The binder covered a helical surface of the aerobic respiration control sensor protein ArcB, where methionine, alanine and tyrosine side chains lay among charged and polar groups.

Target sequence: MLDKQLLEQYAELMGDDGVQDMYAAFADNIGGYLNHLQWLVKQRQEQELRNQAHKIKGACRSVGLRQLAQTMEKLERAEWQWQDVEHELAKWEAELPIHQHQIEAWLKARRIE

Starting sequence of the 69-residue minibinder: SEKEIIIKKFLKFLKKFKKFINGDGDDDDEEERKKFLKELKELRKELKKIAGGDTVLIIILAFVDFFLD

Predicted complex (target, then binder):
């Protein structure tokens, strides 16, 4: 679920175009950060994975993607096995475009006004 | 105000960012990337000075940190 209250606060401060630019920066870069995370999982580099998850968690929170951030918090802080990590990451990857569509729809609805 | 100034700097950063794709490290302009990261580090410093009293600025700081180590 989107953190719409946060997105509205951004719109008050930066205008709808500012929020669009912030989301575009996230969208343009999240793929690369995800690719790096996937590589860290493949290499079984636990501490680096937790560090990367921390970064992705912050990015998700910053654009209002609460549920995606919660998954990254688990990868960052929970006790898990590598099979659990692979499962959660596959789920996260499938959910990302759904959540991005929600932000994009929110931005589009504001611009029509 | 200090907040308004830093928001304008953040918006300028976002507009420059569109020229910038952060892949596996093979971009066409490594010097431009270094200048961009330097500007981003300066923005982070400014945010840290004033963000403690403002929830939105704390969140913007977290967003800026996403692009830095």
């Amino acid at each position: 679920m989107l953190d719409k209250q946060l997105l509205e606060q951004y719109a008050e401060l930066m205008g709808d175009d500012g929020v669009q630019d912030m989301y575009a920066a996230f969208a343009d870069n999240i793929g690369g950060y995800l690719n790096h995370l996937q590589w860290l999982v493949k290499q079984r580099q636990e501490q680096e994975l937790r560090n990367q998850a921390h970064k992705i968690k912050g990015a998700c929170r910053s654009v209002g993607l609460r549920q995606l951030a919660q998954t990254m918090e688990k990868l960052e802080r929970a006790e898990w096995q590598w099979q659990d990590v692979e499962h959660e990451l596959a789920k996260w990857e499938a959910e990302l475009p759904i959540h991005q569509h929600q932000i994009e729809a929110w931005l589009k609805a504001r611009r029509i006004e | 105000s200090e907040k308004e100034i830093i928001i304008k700097k953040f918006l300028k950063f976002l507009k420059k960012f569109k020229k910038f794709i952060n892949g596996d490290g093979d971009d066409d302009d490594e010097e431009e990337r270094k200048k961009f990261l330097k500007e981003l580090k300066e923005l982070r410093k400014e945010l840290k000075k004033i963000a403690g009293g403002d929830t939105v600025l704390i969140i913007i700081l977290a967003f800026v940190d996403f692009f830095l180590d």

All structures and effects on binding were computational predictions, not measurements. The binder met the target through its first and third helices. Each candidate was built from, and compared with, the best design so far, termed the reference. Substitutions always refer to the binder, and their contact partners to the target.

The first candidate combined L11F and K18Q in helix 1. Binder Leu11 had packed on target Met14 and Gly18, and Lys18 had formed a salt bridge with target Asp21. Predicted binding was reduced, and no reliable pose emerged. The added bulk, the lost charge or both may have been responsible.

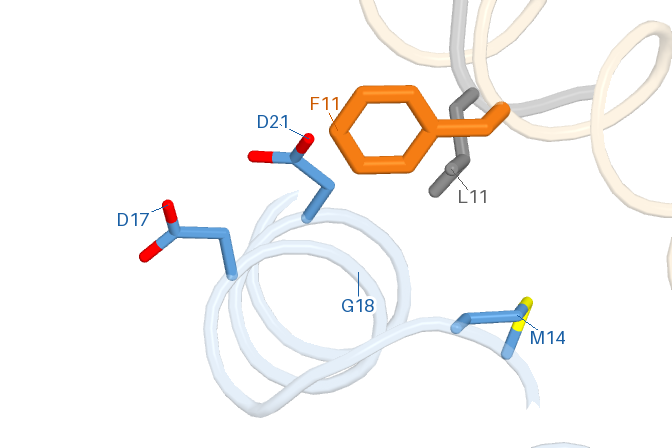
L11F beside target Met14, Asp17, Gly18 and Asp21, with the old side chain gray, the new one orange and target residues blue. Throughout, dashed lines are the polar contacts of just the one model drawn; the discussion ignores those that don't recur across predictions.

F17H replaced a helix 1 ring that rested against target Ala25 and Asn29. Predicted affinity fell. The binder could not be placed with confidence, perhaps because the more polar histidine covered the alanine less favorably.

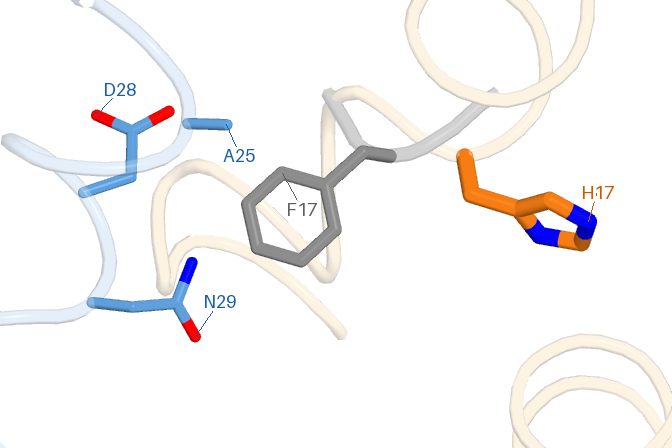
F17H, overlaid on the earlier design's pose, near target Ala25, Asp28 and Asn29.

In helix 3, F63L altered a residue that packed on target Met22, Ala25, Ser62 and Val63 and had a backbone hydrogen bond to Ser62. The candidate was predicted to bind more weakly. Its pose was uncertain, but leucine was plausibly too small to span this largely nonpolar patch.

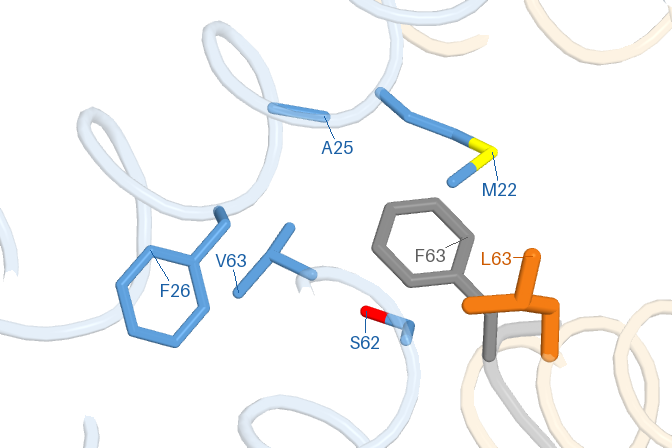
F63L among target Met22, Ala25, Phe26, Ser62 and Val63.

L14S and F63N together changed the same phenylalanine and a helix 1 leucine that lay against target Asp21 and Met22. The modelled interface deteriorated, leaving no dependable pose. Both new residues were smaller and polar, which probably deprived Met22 of hydrophobic cover.

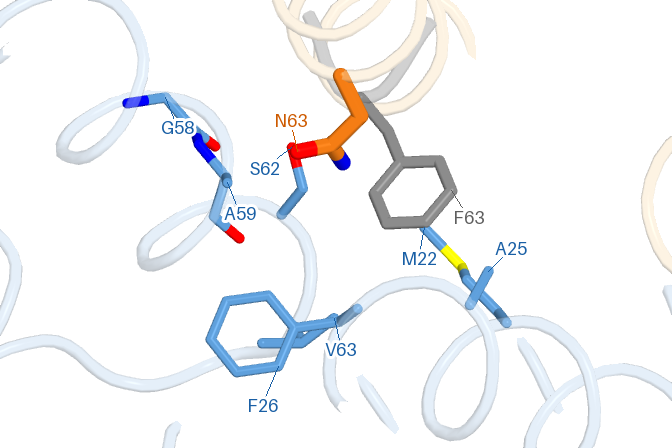
F63N, overlaid on the earlier design's pose, near target Met22, Ala25, Ser62 and Val63.

A62D changed a helix 3 alanine that only grazed target Ser62. Predicted binding was improved, and this candidate became the reference. Binder Asp62 merely brushed target Gly58, so the contacts did not account for the gain.

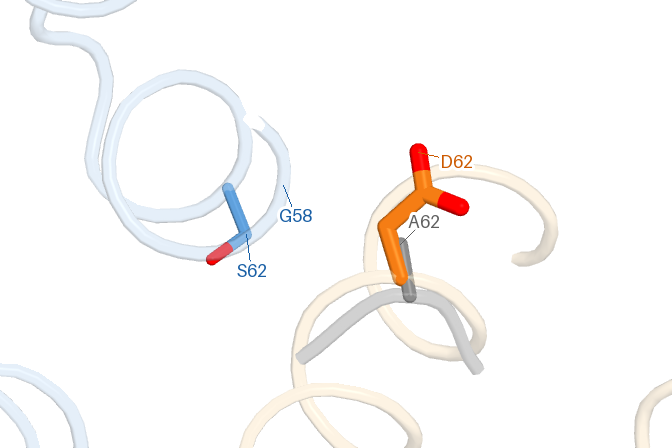
A62D beside target Gly58 and Ser62.

I59R and I60L were introduced together in helix 3, where Ile59 had packed on target Leu6 and Ser62, and Ile60 on target Tyr10. Predicted affinity rose sharply, and both were carried forward. Arg59 kept the earlier partners and added target Arg61, despite their like charges, while Leu60 reached Met22 as well as Tyr10. Binder Asp62 settled onto Gly58, and Lys3 left target Leu13. The broader packing may have outweighed any repulsion.

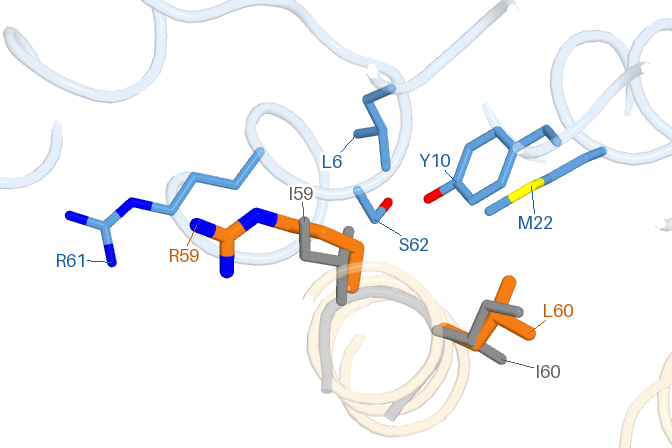
I59R and I60L with target Leu6, Tyr10, Met22, Arg61 and Ser62.

D69N removed the side-chain charge of the binder's last residue, which lay against target Lys55. Predicted binding was essentially unchanged, and the reference was retained. Asn69 made only marginal contact with the lysine, suggesting that this pairing contributed little at that stage.

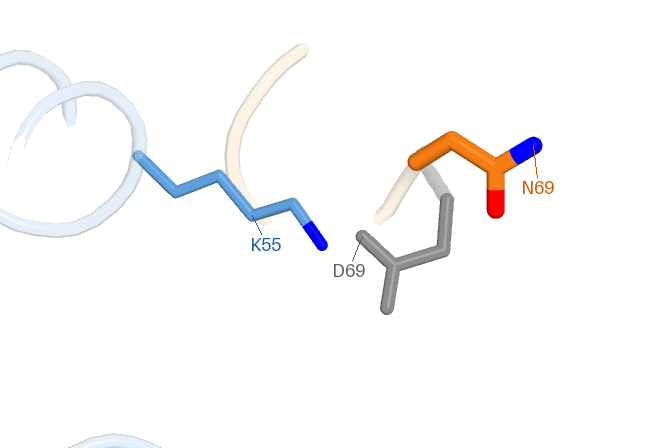
D69N next to target Lys55.

G23M added a side chain at a loop position with no persistent target contact. Predicted affinity stayed about level, and the substitution was not adopted. Binder Met23 likewise found no steady partner, and Ile7 lost its contact with target Leu13.

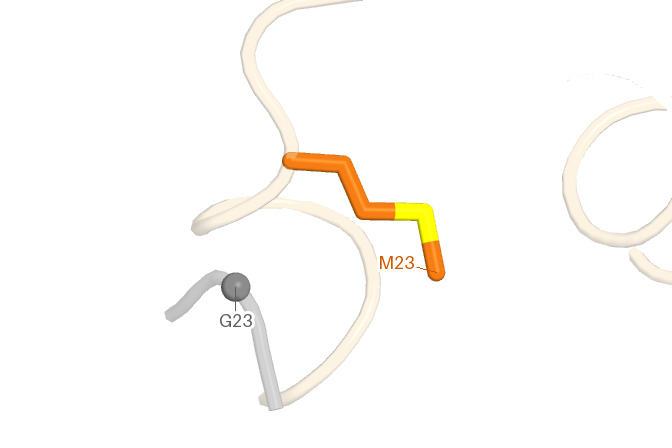
G23M, with the old binder overlaid on the new pose and no target residue close enough to draw.

The next candidate paired L14T with R59Y. Binder Leu14 had touched target Asp21 and Met22, and Arg59 had touched Leu6, Arg61 and Ser62. The modelled interface deteriorated. Tyr59 kept the same partners and binder Asp62 gained a salt bridge with Arg61, but Thr14 no longer reached Met22. Either that lost packing or the removal of the arginine could explain the decline.

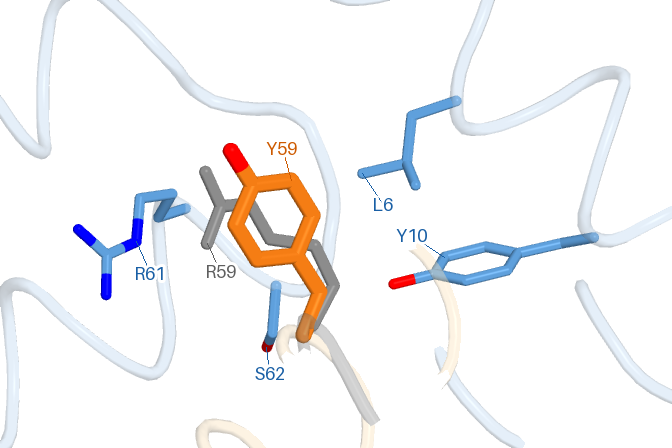
R59Y with target Leu6, Tyr10, Arg61 and Ser62.

L11H and F67N replaced a leucine on target Met14 and a helix 3 phenylalanine on target Ala25 and Asn29. The candidate was predicted to bind more weakly. His11 still packed on Met14 and hydrogen-bonded to its backbone, but Asn67 scarcely reached Ala25, and binder Leu14 and Phe17 also lost contacts. The new bond and some added packing by binder Asp62 and Phe66 apparently did not compensate.

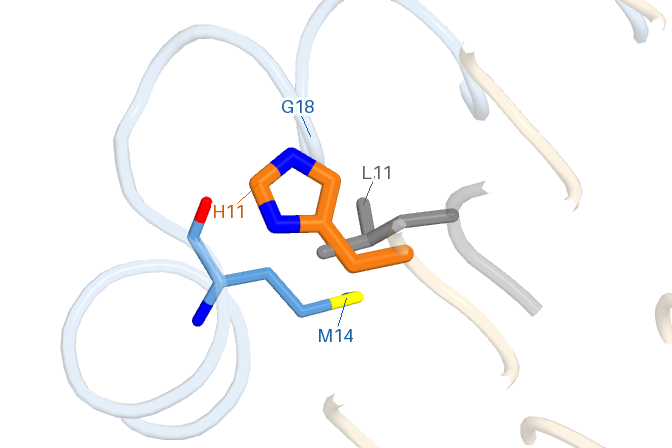
L11H beside target Met14 and Gly18.

F10Q changed the helix 1 ring that packed on both target Met14 and Met22. Predicted affinity fell. Gln10 retained only a faint contact with Met14, consistent with the two methionines favoring a large hydrophobic partner.

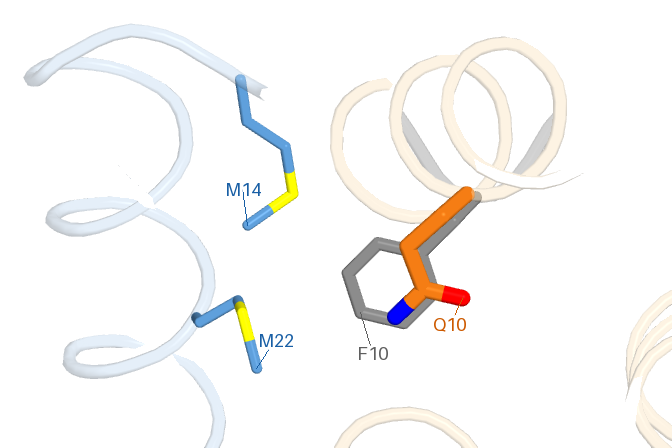
F10Q with target Met14 and Met22.

L60I restored the original residue where leucine contacted target Tyr10 and Met22. Predicted binding was about the same, and Leu60 stayed in the reference. Ile60 packed on Tyr10 alone, so the extra methionine contact seemed dispensable, and the earlier large gain probably came mainly from Arg59.

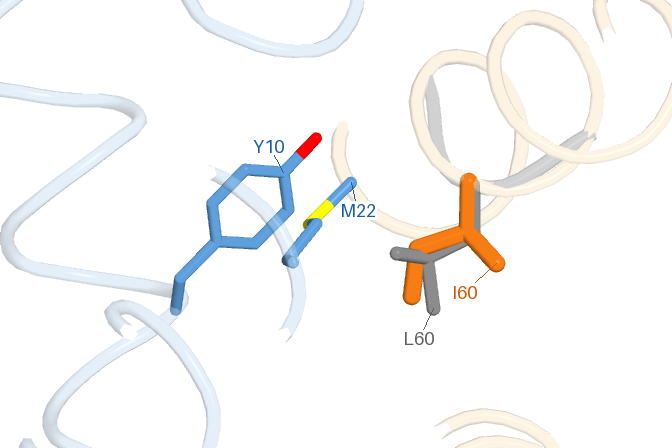
L60I with target Tyr10 and Met22.

L11F was then combined with F63Y. Binder Leu11 had rested on target Met14, and Phe63 on Met22, Ala25, Ser62 and Val63. Predicted binding was reduced. Phe11 added target Gly18, while Tyr63 hydrogen-bonded to the Met22 backbone but lost Ala25. Accommodating the hydroxyl may have displaced the ring, although the two substitutions were not separated.

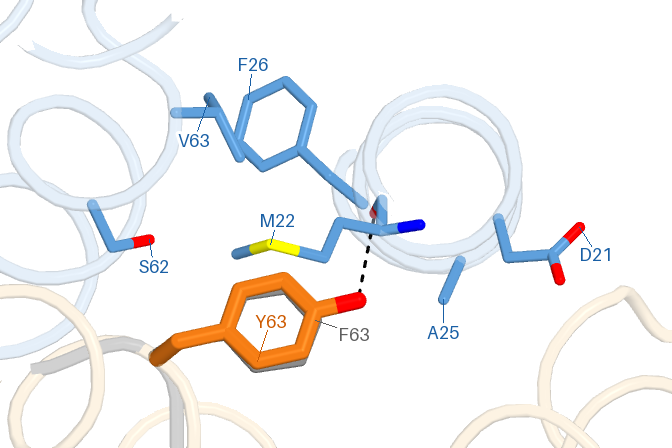
F63Y among target Met22, Ala25, Ser62 and Val63.

L14Q and F63L altered two binder residues that shared target Met22, with Leu14 also touching Asp21 and Phe63 also touching Ala25, Ser62 and Val63. The modelled interface deteriorated markedly. Gln14 kept its partners and hydrogen-bonded to the target Gly18 backbone, but Leu63 reached neither Ala25 nor Val63. A shrunken hydrophobic core, with a polar amide beside it, was a likely cause.

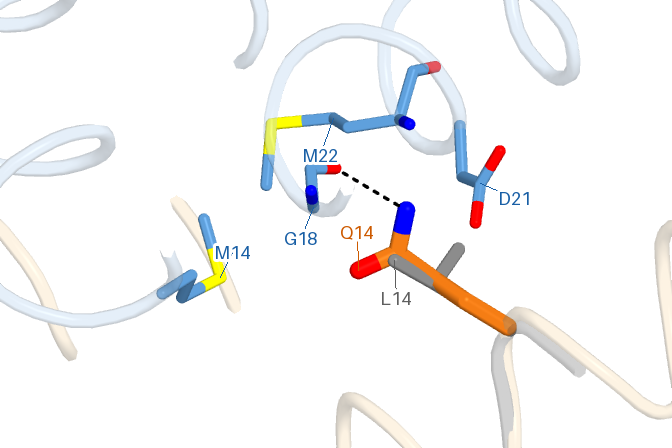
L14Q with target Met14, Gly18, Asp21 and Met22.

L11Y and F66M involved both contact helices. Binder Leu11 had packed on target Met14, and Phe66 on Asn29, Ile30, Tyr33 and Ala59, with a backbone hydrogen bond to Tyr33. This candidate was predicted to bind more tightly and became the reference. Tyr11 covered Met14 and Gly18, while Met66 kept Ala59, Tyr33 and the hydrogen bond. Binder Ile21 gained a backbone hydrogen bond to Asn29, Asn22 met target Asp28 and Ile7 met Met14, whereas Leu14 and Phe17 lost contacts. The pair may have allowed helix 1 to sit more favorably.

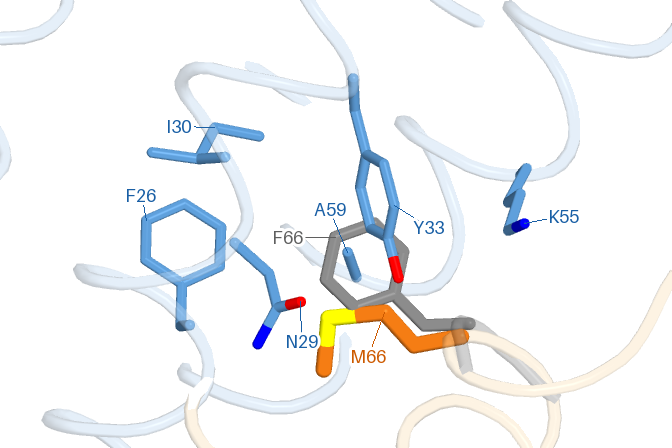
F66M among target Asn29, Ile30, Tyr33 and Ala59.

T55K and M66F changed a helix 3 threonine without a steady partner and the methionine on target Tyr33 and Ala59. Predicted affinity fell. Binder Lys55 formed a salt bridge with target Asp3 but lay near the like-charged target Arg66. Binder Phe66 packed more widely, yet Ile21 lost its hold on Ala25 and Asn29. Either the repulsion or a shift of helix 1 may have been costly.

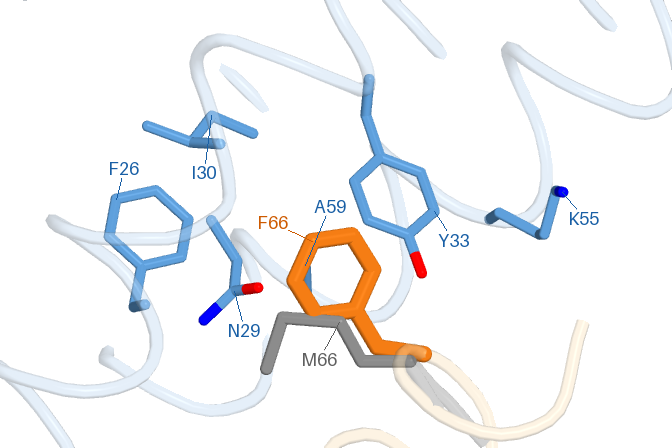
M66F with target Ile30, Tyr33, Lys55 and Ala59.

K18R kept the charge of a residue salt-bridged to target Asp21. Predicted binding was reduced. Arg18 paired with target Asp28 instead, and binder Ile21 and Asn22 lost their links to Asn29 and Asp28, respectively. Although binder Leu14 regained its packing, the change of partner may have unsettled this end of helix 1.

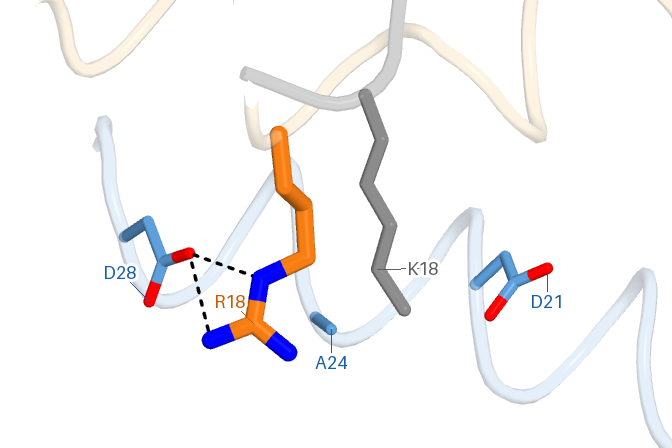
K18R with target Asp21, Ala24 and Asp28.

M66F was also paired with D69N. Binder Met66 had packed on target Tyr33 and Ala59, and Asp69 by then formed a salt bridge with target Lys55. The modelled interface deteriorated. Phe66 added Asn29, Asn69 exchanged the salt bridge for a backbone hydrogen bond, and binder Asp62 left target Ser62. The earlier neutrality of D69N pointed toward Phe66 as the cause, but the salt bridge might have since become important.

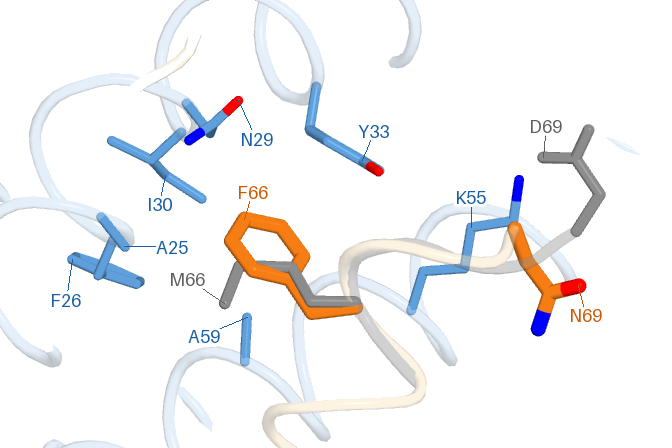
M66F and D69N with target Asn29, Tyr33, Lys55 and Ala59.

The best design overall carried L11Y, I59R, I60L, A62D and F66M. It had a confidently modelled interface and was predicted to bind far more tightly than the starting design.

Final sequence: SEKEIIIKKFYKFLKKFKKFINGDGDDDDEEERKKFLKELKELRKELKKIAGGDTVLIRLLDFVDMFLD

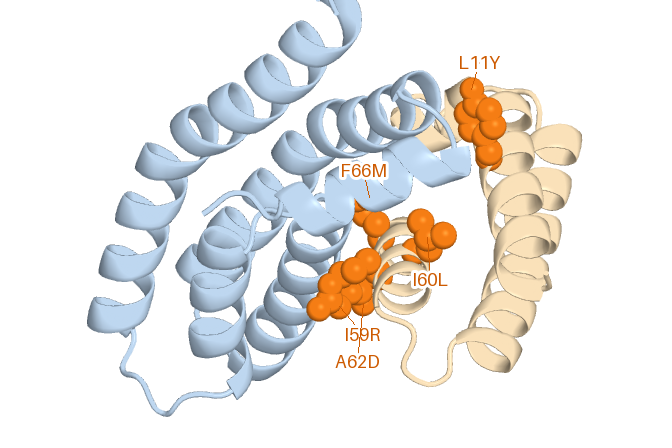
The final complex, with the target pale blue, the binder pale orange and side chains differing from the start shown as orange spheres.

The predictions favored a hydrophobic center, with binder Phe10 across target Met14 and Met22, and Phe63 across Met22, Ala25 and Ser62. Around it they favored Arg59 along target Leu6, Arg61 and Ser62, Asp62 by Gly58, and leucine or isoleucine at position 60 against Tyr10. Binder Tyr11 over Met14 and Gly18 and Met66 against Tyr33 and Ala59 were supported as a pair. At the edges, the preferred design placed Lys15 and Lys18 opposite target Asp21 and Asp69 opposite target Lys55, with lysine favored over arginine at position 18.

The predictions argued against glutamine at binder position 10, histidine at 17 and leucine at 63. Polar residues at 14 or 67, and asparagine or tyrosine at 63, also appeared unfavorable, though only in combination with other substitutions. New hydrogen bonds or salt bridges did not raise predicted affinity in candidates that gave up central hydrophobic packing.